# Designing a nanobody against Immunity protein 8

The target is Immunity protein 8 from Bacillaceae: MIIPKLYDLFILEEEWGKYEKDFKVTVEAFIGSNGKEEHEEVFTFYVVSPTYLDVVTAKSSVEVGRGLIIMKDFNIGVVETQITRLLPHCSGDTWEKVSMLLNRYGYGEYEKHPFL

The starting nanobody, numbered sequentially like the target: QVQLVESGGGSVQAGGSLRLSCAASGRIDGLKLMAWFRQAPGKERENVAVIFIKYDYAYYAESVKGRFTISRDNAKNTVYLQMNSLKPEDTAVYYCAARVNRGKSITSPRDYDYWGQGTQVTVSS

The predicted pose of the binder on its target:
């Protein structure tokens, strides 16, 4: 049984509106098997505010919300904690199974992205 | 405390290849990221590629994905940028950069602590 572990979290990009309530922060999470020293796969998550979602859906009318971490005020420590709490729910017998479960919540580097 | 020295720049025709090198020296044990940025005349400095020191993992700007490869020689503390299928739009001064923290965007030049002096790459049509 592999229980995924968060090794590191990096901010890839930041988009901020006029006020700090409007943000989209793209993060990359280095995740691997508990008990190993190196990560197995990098997962992308999009940390967005409700204000950001209001702005985007005002233009598009609808968005499909995969890979979203929604929070009112951006805090990287809170993002790290939330991802860490998610990981036990993505356990499996192989890394391929763990990766498949994690892809429900973020975008894994080995998954073929539809918008490449 | 960290010195970065680029080399390998030059002129090449469209479709050609160049390999840039960036040697890091000084107090390098705290580095977390090394990156290549470029700046064309009249444009802002933009990220080309980032390599994660601990993970040997790479990020690429969309405009160079599939054409450029960033790599690292762990023994020499040297980062390379292999540039293939070069286009005139790739003409720029290329800068090596490094940082010790993880707190901000990996693509933002304002968040990199150390910079080389740059090497010119010119791609003629």
């Amino acid at each position: 049984m592999i229980i995924p572990k968060l090794y590191d979290l990096f901010i890839l990009e930041e988009e901020w509106g006029k006020y700090e309530k409007d943000f989209k922060v793209t993060v990359e999470a280095f995740i691997g098997s508990n008990g190993k020293e190196e990560h197995e796969e990098v997962f992308t998550f999009y940390v967005v505010s409700p204000t950001y979602l209001d702005v985007v859906t005002a233009k598009s009318s609808v968005e499909v919300g995969r890979g979203l971490i929604i929070m009112k005020d951006f805090n990287i420590g809170v993002v790290e904690t939330q991802i860490t709490r998610l990981l036990p729910h993505c356990s499996g017998d192989t890394w391929e199974k763990v990766s498949m479960l994690l892809n429900r919540y973020g975008y894994g580097e080995y998954e073929k992205h539809p918008f490449l | 405390q960290v010195q970065l020295v680029e080399s390998g720049g030059g002129s090449v025709q469209a479709g050609g290849s160049l390999r840039l090198s960036c040697a890091a020296s000084g107090r390098i044990d705290g580095l977390k990221l090394m990156a290549w940025f470029r700046q064309a005349p009249g444009k802002e400095r933009e990220n080309v590629a980032v390599i994660f020191i601990k993970y040997d993992y790479a990020y690429y700007a969309e405009s160079v994905k599939g054409r450029f490869t960033i790599s690292r020689d762990n023994a020499k503390n040297t980062v390379y940028l292999q540039m293939n299928s070069l286009k005139p739009e790739d003409t720029a001064v290329y800068y090596c950069a490094a940082r010790v923290n993880r707190g901000k965007s990996i693509t933002s030049p304002r968040d990199y602590d150390y910079w080389g002096q740059g090497t010119q790459v010119t791609v003629s049509s």

All structures and binding effects here come from computation, not from experiment.

## 1. Y57R

Y57, in the binder's CDR2, rests against the target's E28, F30, V42 and E109. With Y57R applied, binding is predicted to improve, and this variant becomes the parent sequence.

R57 keeps the contacts with F30 and V42 and forms salt bridges with both glutamates. Arginine likely suits this mixed patch because it has a hydrocarbon stem and a positive tip. The binder's CDR3 also gains hydrogen bonds to the target backbone at Y7, L9 and I11.

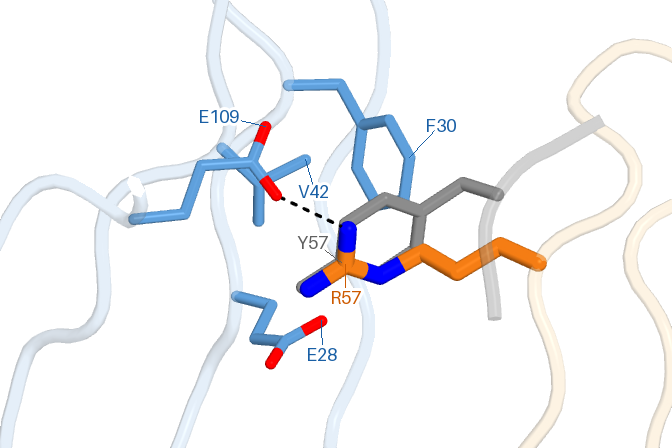
Y57R beside the target's E28, F30, V42 and E109, with the old side chain gray, the new one orange and target residues blue. Only one of the repeated predictions is pictured each time, with dashes for its possible hydrogen bonds; a bond that most other predictions lack is treated as absent in the text.

## 2. K54M

The binder's K54, in CDR2, only grazes the target's E37 and E38. The K54M variant is predicted to perform on par with the parent sequence, which stays.

M54 makes no lasting contact. The lysine probably contributes little despite the acidic residues nearby.

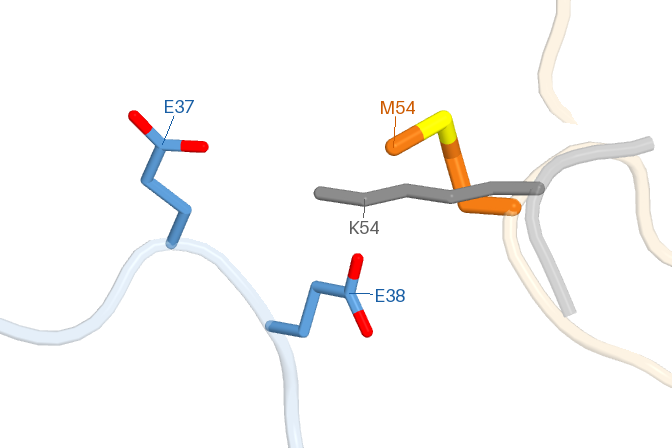
K54M near the target's E37 and E38.

## 3. R57G/Y59W/S105T

In CDR2, R57 pairs with the target's E28 and E109, and Y59 lies against its L12. In CDR3, S105 touches the target's I11. R57G/Y59W/S105T appears highly detrimental to predicted binding and is dropped.

The variant has no reliably modelled position on the target. Losing the arginine's salt bridges is a plausible cause, but the three swaps cannot be separated.

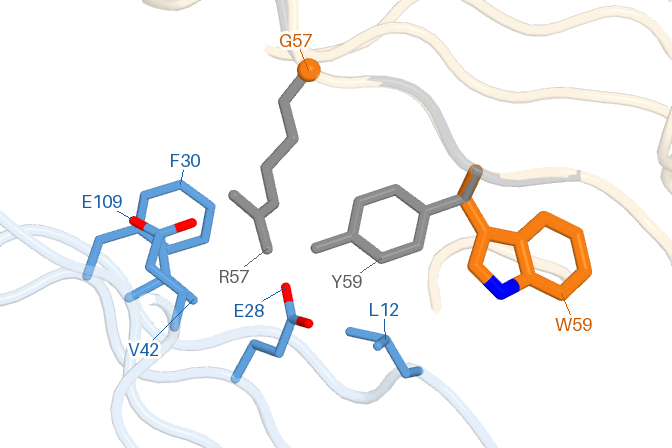
R57G and Y59W, laid onto the parent's pose, with the target's L12, E28, F30, V42 and E109.

## 4. R57M

This swap changes only R57, which bridges the target's E28 and E109 and leans on F30 and V42. The R57M variant's predicted binding falls far below that of the parent sequence, so R57 stays.

Again no dependable pose emerges. Methionine is long and flexible but uncharged. Since the neutral starting tyrosine was workable, charge may not be the whole explanation: methionine also lacks tyrosine's broad ring and polar tip.

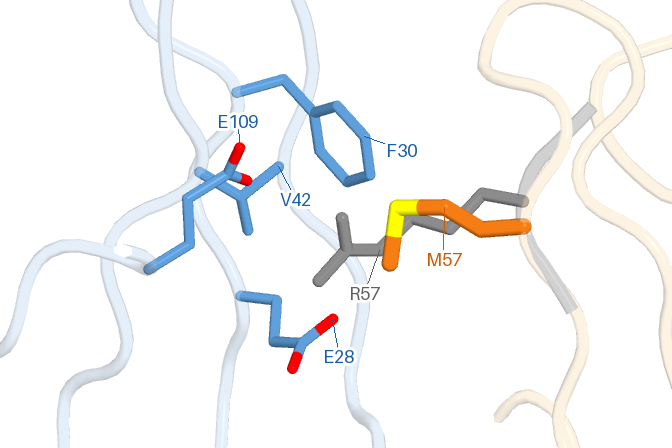
R57M with the target's E28, F30, V42 and E109.

## 5. Y55F

Y55, in CDR2, hydrogen-bonds to the target's D8 and touches F30 and H39. With Y55F applied, predicted binding is maintained, and the parent sequence is unchanged.

Without the hydroxyl, the bond to D8 disappears and the ring lies against the target's Y7, F30, E40, E41 and V42. The binder's K54 gains a salt bridge to the target's E40. The hydroxyl seems dispensable, perhaps because new contacts compensate.

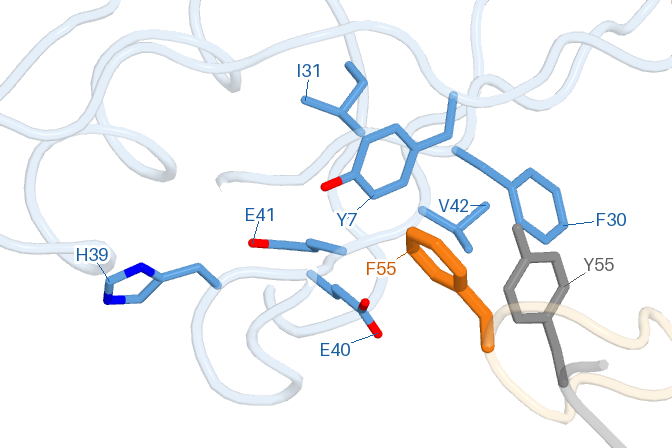
Y55F among the target's Y7, F30, I31, H39, E40, E41 and V42.

## 6. Y55R/R102S/G103L

Y55 contacts the target's D8, F30 and H39. In CDR3, R102 forms a salt bridge with the target's D8, touches F10 and bonds to the Y7 backbone, while G103 pairs backbone to backbone with L9. The Y55R/R102S/G103L variant is predicted to perform better than the parent sequence and replaces it.

R55 forms a salt bridge with the target's E109 and hydrogen-bonds to H39 and Y110. S102 trades the salt bridge with D8 for a hydrogen bond. L103 retains the backbone pairing and adds side-chain contact with the target's L9 and the helical residues I76 and E80. Both the new charge pair and the extra packing could help, but no swap can be credited alone.

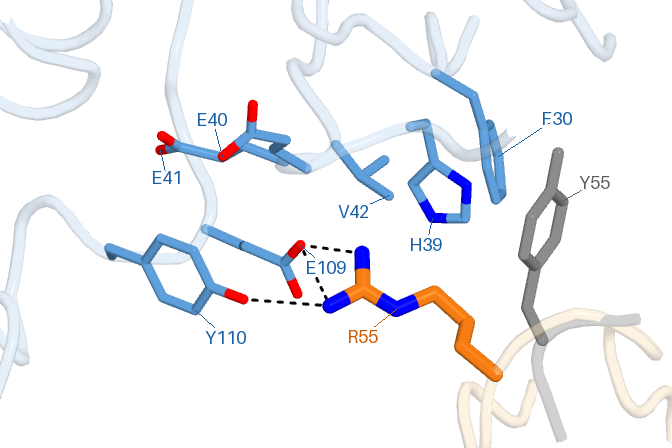
Y55R with the target's F30, H39, E40, E41, V42, E109 and Y110.

## 7. F52V

The binder's F52, in CDR2, sits against the target's aromatic F10 and F30. F52V appears inconsequential for predicted binding and is not carried forward.

The smaller valine touches only F30, while the binder's R57 regains contact with that ring. Such adjustments may offset the lost bulk, so an aromatic side chain does not seem essential here.

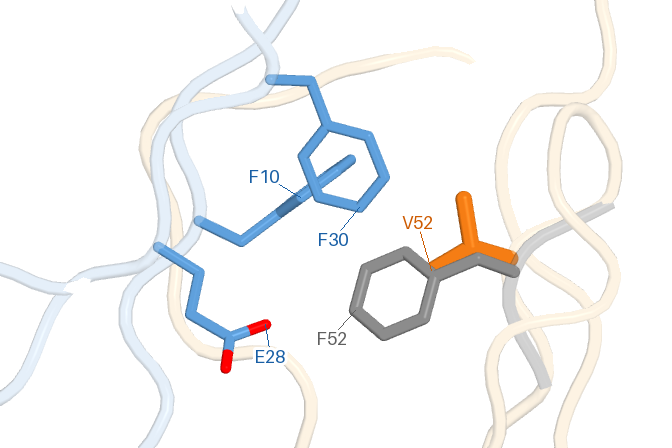
F52V with the target's F10, E28 and F30.

## 8. L33G

L33, in CDR1, rests on the target's F10. The L33G variant's predicted binding underperforms the parent sequence by a wide margin, and leucine stays.

G33 has no persistent contact, and the neighbouring K32 loses its hold on the target's D8 and F10. Removing the side chain probably exposes part of F10, and glycine's flexibility may also loosen the loop.

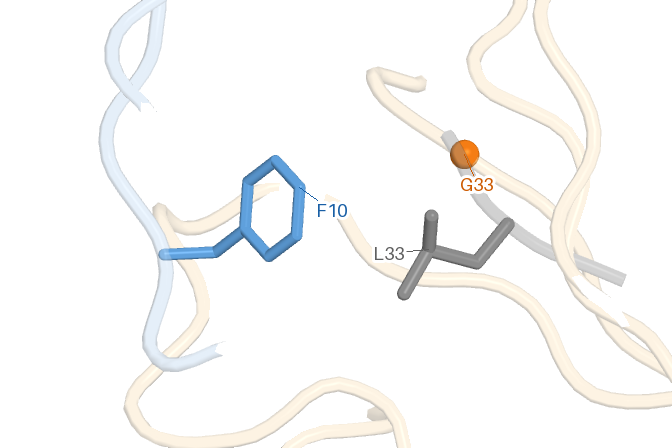
L33G beside the target's F10.

## 9. S105N

S105, in CDR3, now only brushes the target's I11 and E14. With S105N applied, binding is expected to strengthen, making this the new parent sequence.

N105 settles against I11 and hydrogen-bonds to E14. The longer amide likely reaches a carboxylate that serine could not engage well. The gain comes even though the binder's S102 loses its hydrogen bond to the target's D8.

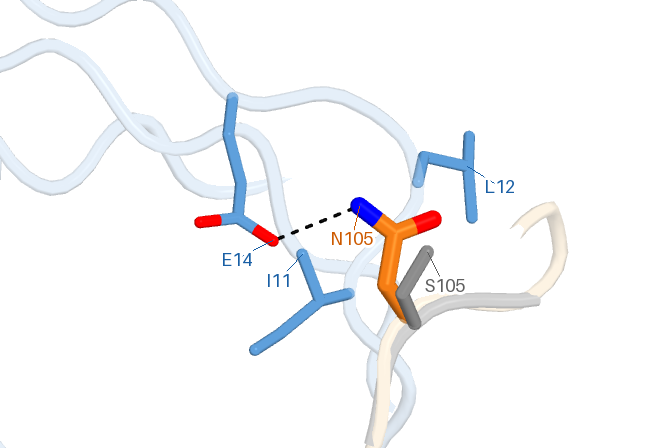
S105N with the target's I11, L12 and E14.

## 10. R55H/R57F/S102L

R55 engages the target's F30, E109 and Y110, R57 its E28, V42 and E109, and S102 its D8 and F10. The R55H/R57F/S102L variant is predicted to perform far worse than the parent sequence and is discarded.

H55 hydrogen-bonds to the target's D8 and E40, F57 lies on F30 and V42, and L102 touches only D8. The arginine salt bridges vanish, and the binder's K32 and L33 both leave F10. Leaving E28 and E109 without positive partners is likely costly, though each swap's share is unknown.

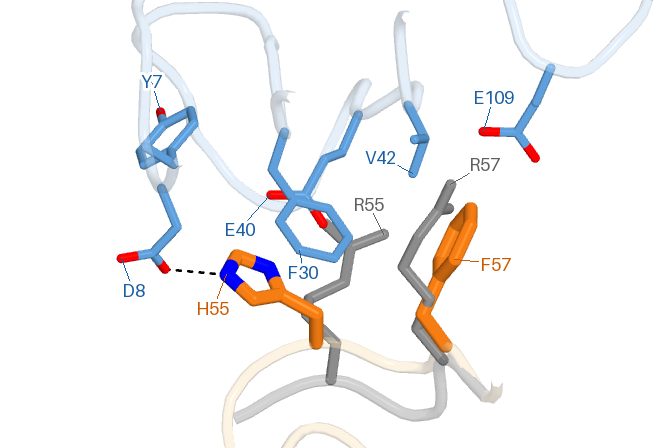
R55H and R57F, with the old binder laid onto the new pose, beside the target's Y7, D8, F30, E40, V42 and E109.

## 11. F52L

F52 still spans the target's F10 and F30. F52L appears detrimental to predicted binding, so phenylalanine stays.

Leucine touches both rings, but the binder's R55 switches from the target's E109 to D8 and E40, and K32 leaves D8 and F10. Because the smaller valine was tolerated, lost bulk is a poor explanation. Leucine's shape may instead disturb its neighbours, although the contacts do not settle this.

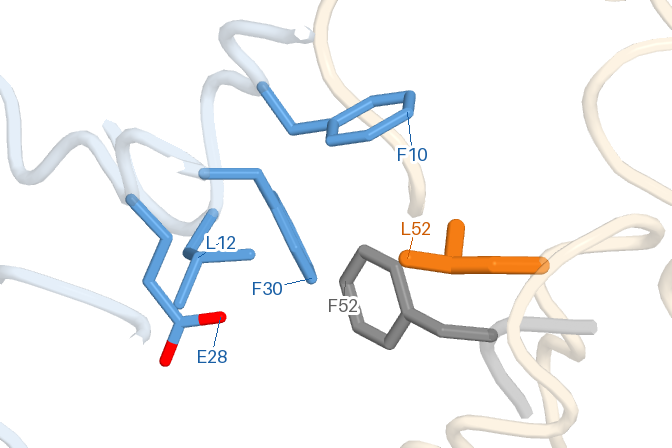
F52L with the target's F10, L12, E28 and F30.

## 12. F52L/N105D/D113N

F52 contacts the target's F10 and F30, N105 holds its I11 and E14, and D113, in CDR3, has no regular partner on the target. The F52L/N105D/D113N variant's predicted binding trails the parent sequence badly, and none of these swaps is kept.

No trustworthy pose is found. F52L was already unfavorable alone, and an aspartate at 105 could repel the target's E14, but neither N105D nor D113N is tested separately.

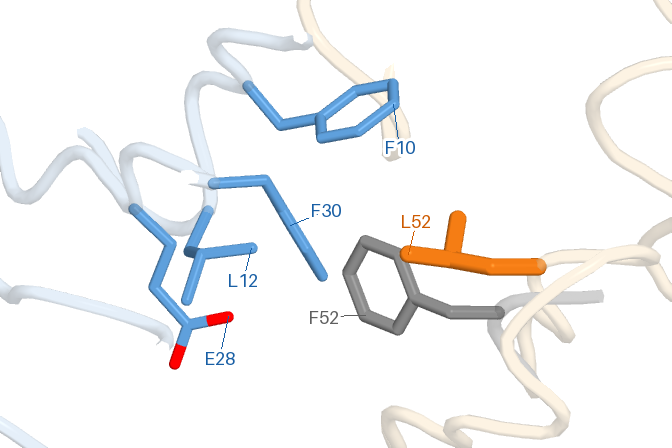
The F52L swap of this variant, with the target's F10, L12, E28 and F30.

## 13. L103W

The binder's L103 pairs with the target's L9 backbone and nestles against L9, I76 and E80. With L103W applied, predicted binding is sharply reduced, and leucine stays.

Tryptophan keeps the same partners, and the binder's S102 even recovers its bond to the target's D8, so the contacts do not explain the loss. The large, rigid ring may fit poorly between strand and helix.

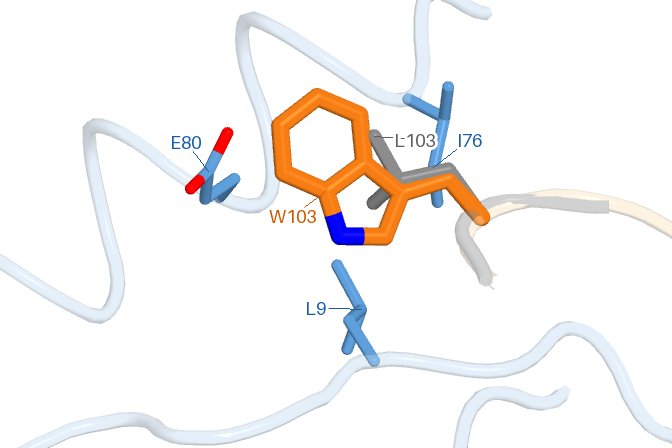
L103W with the target's L9, I76 and E80.

## 14. R99I

R99, in CDR3, has only a glancing contact with the target's F10. The R99I variant is predicted to perform better than the parent sequence and takes its place.

Isoleucine also just skims F10, so the benefit is probably indirect. The binder's K104 now lies against F10, while S102 leaves that ring and hydrogen-bonds to the target's L9 backbone. A compact, branched side chain may help CDR3 settle along the strand.

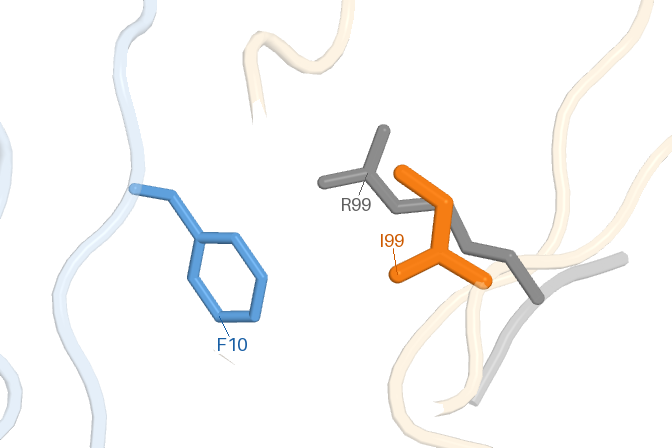
R99I near the target's F10.

## 15. V100A

V100, in CDR3, makes no sustained contact with the target. V100A appears neutral for predicted binding, and the parent sequence is retained.

Alanine does not engage the target either, which likely explains why trimming this side chain matters little.

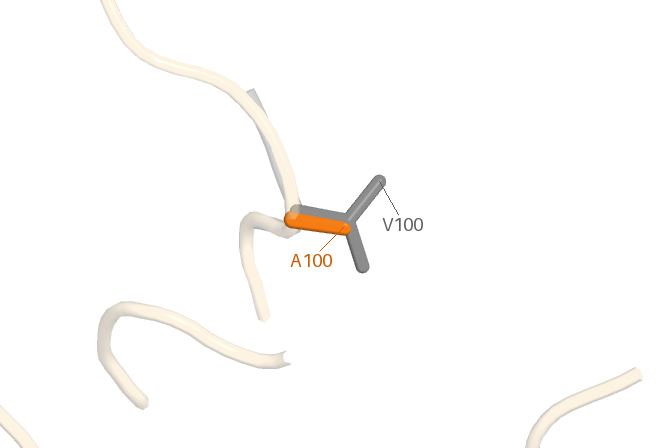
V100A, with no target residue close enough to be drawn.

## 16. F52W/I99F/N105G

F52 touches the target's F10 and F30, I99 skims F10, and N105 contacts I11 and E14. The F52W/I99F/N105G variant's predicted binding is much weaker than that of the parent sequence, which stays.

W52 touches both rings and F99 now presses on F10, but the binder's K32 and K104 lose contact with F10. G105 cannot bond to E14, and S102 loses its bond to the L9 backbone. Crowding around F10 and the missing hydrogen bonds could both contribute.

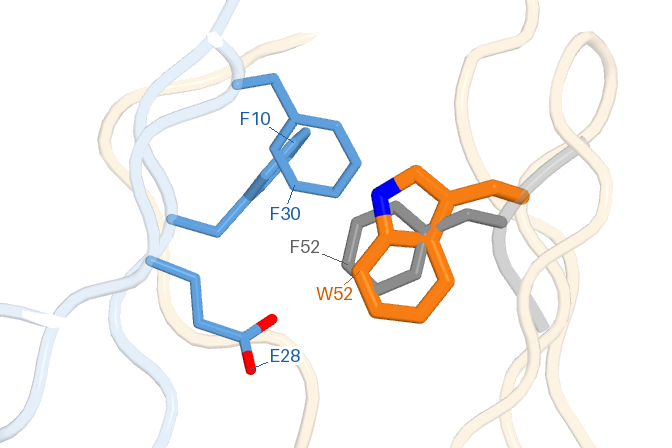
F52W with the target's F10, E28 and F30.

## 17. S102N

The binder's S102 touches the target's D8 and hydrogen-bonds to the L9 backbone. With S102N applied, predicted binding is essentially unchanged, and serine stays.

Asparagine makes the same contacts, suggesting that either small polar residue can serve. The binder's R55 moves its salt bridge from the target's E109 to D8 without evident net cost.

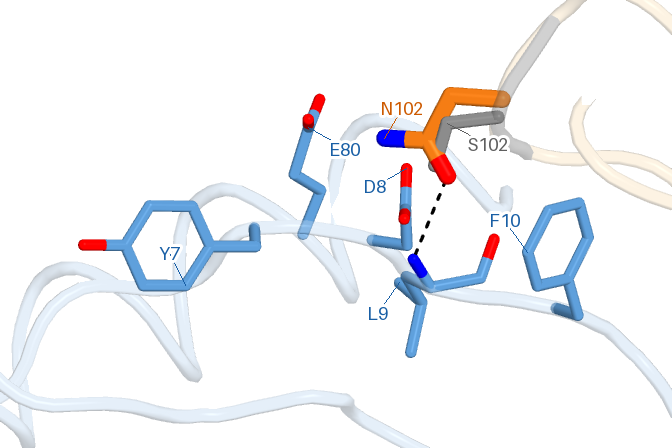
S102N with the target's Y7, D8, L9, F10 and E80.

## What this target wants from a binder

The best design is variant 14, which carries Y55R/Y57R/R99I/R102S/G103L/S105N. It has a confidently modelled interface and is predicted to bind far better than the starting nanobody.

Its sequence: QVQLVESGGGSVQAGGSLRLSCAASGRIDGLKLMAWFRQAPGKERENVAVIFIKRDRAYYAESVKGRFTISRDNAKNTVYLQMNSLKPEDTAVYYCAAIVNSLKNITSPRDYDYWGQGTQVTVSS

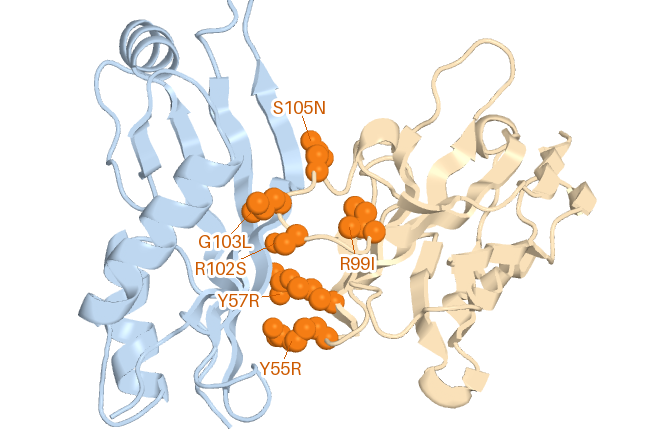
The final complex, with the target pale blue, the binder pale orange and side chains that differ from the start as orange spheres.

The predictions favor positive charge facing the target's acidic residues. The clearest case is binder R57, which bridges E28 and E109. R55 also pairs with E109, though its benefit is never isolated, and K32 pairs with D8.

They also favor well-fitted hydrophobic cover for the target's F10 and F30. Binder L33 and I106 rest on F10, and F52 spans both rings, with valine a tolerated substitute. Y59 and I106 cover the target's L12.

Along the target strand from L9 to I11, the preferred CDR3 makes backbone hydrogen bonds through L103, K104 and I106. It has isoleucine at 99, a small polar residue at 102, leucine at 103 facing the target's L9 and I76, and asparagine at 105 reaching E14. Binder positions 54 and 100 tolerate the swaps tried.

The predictions argue against glycine at 33, leucine at 52, methionine at 57 and tryptophan at 103. Combinations that remove R57 or N105 also fare poorly, so both are best preserved.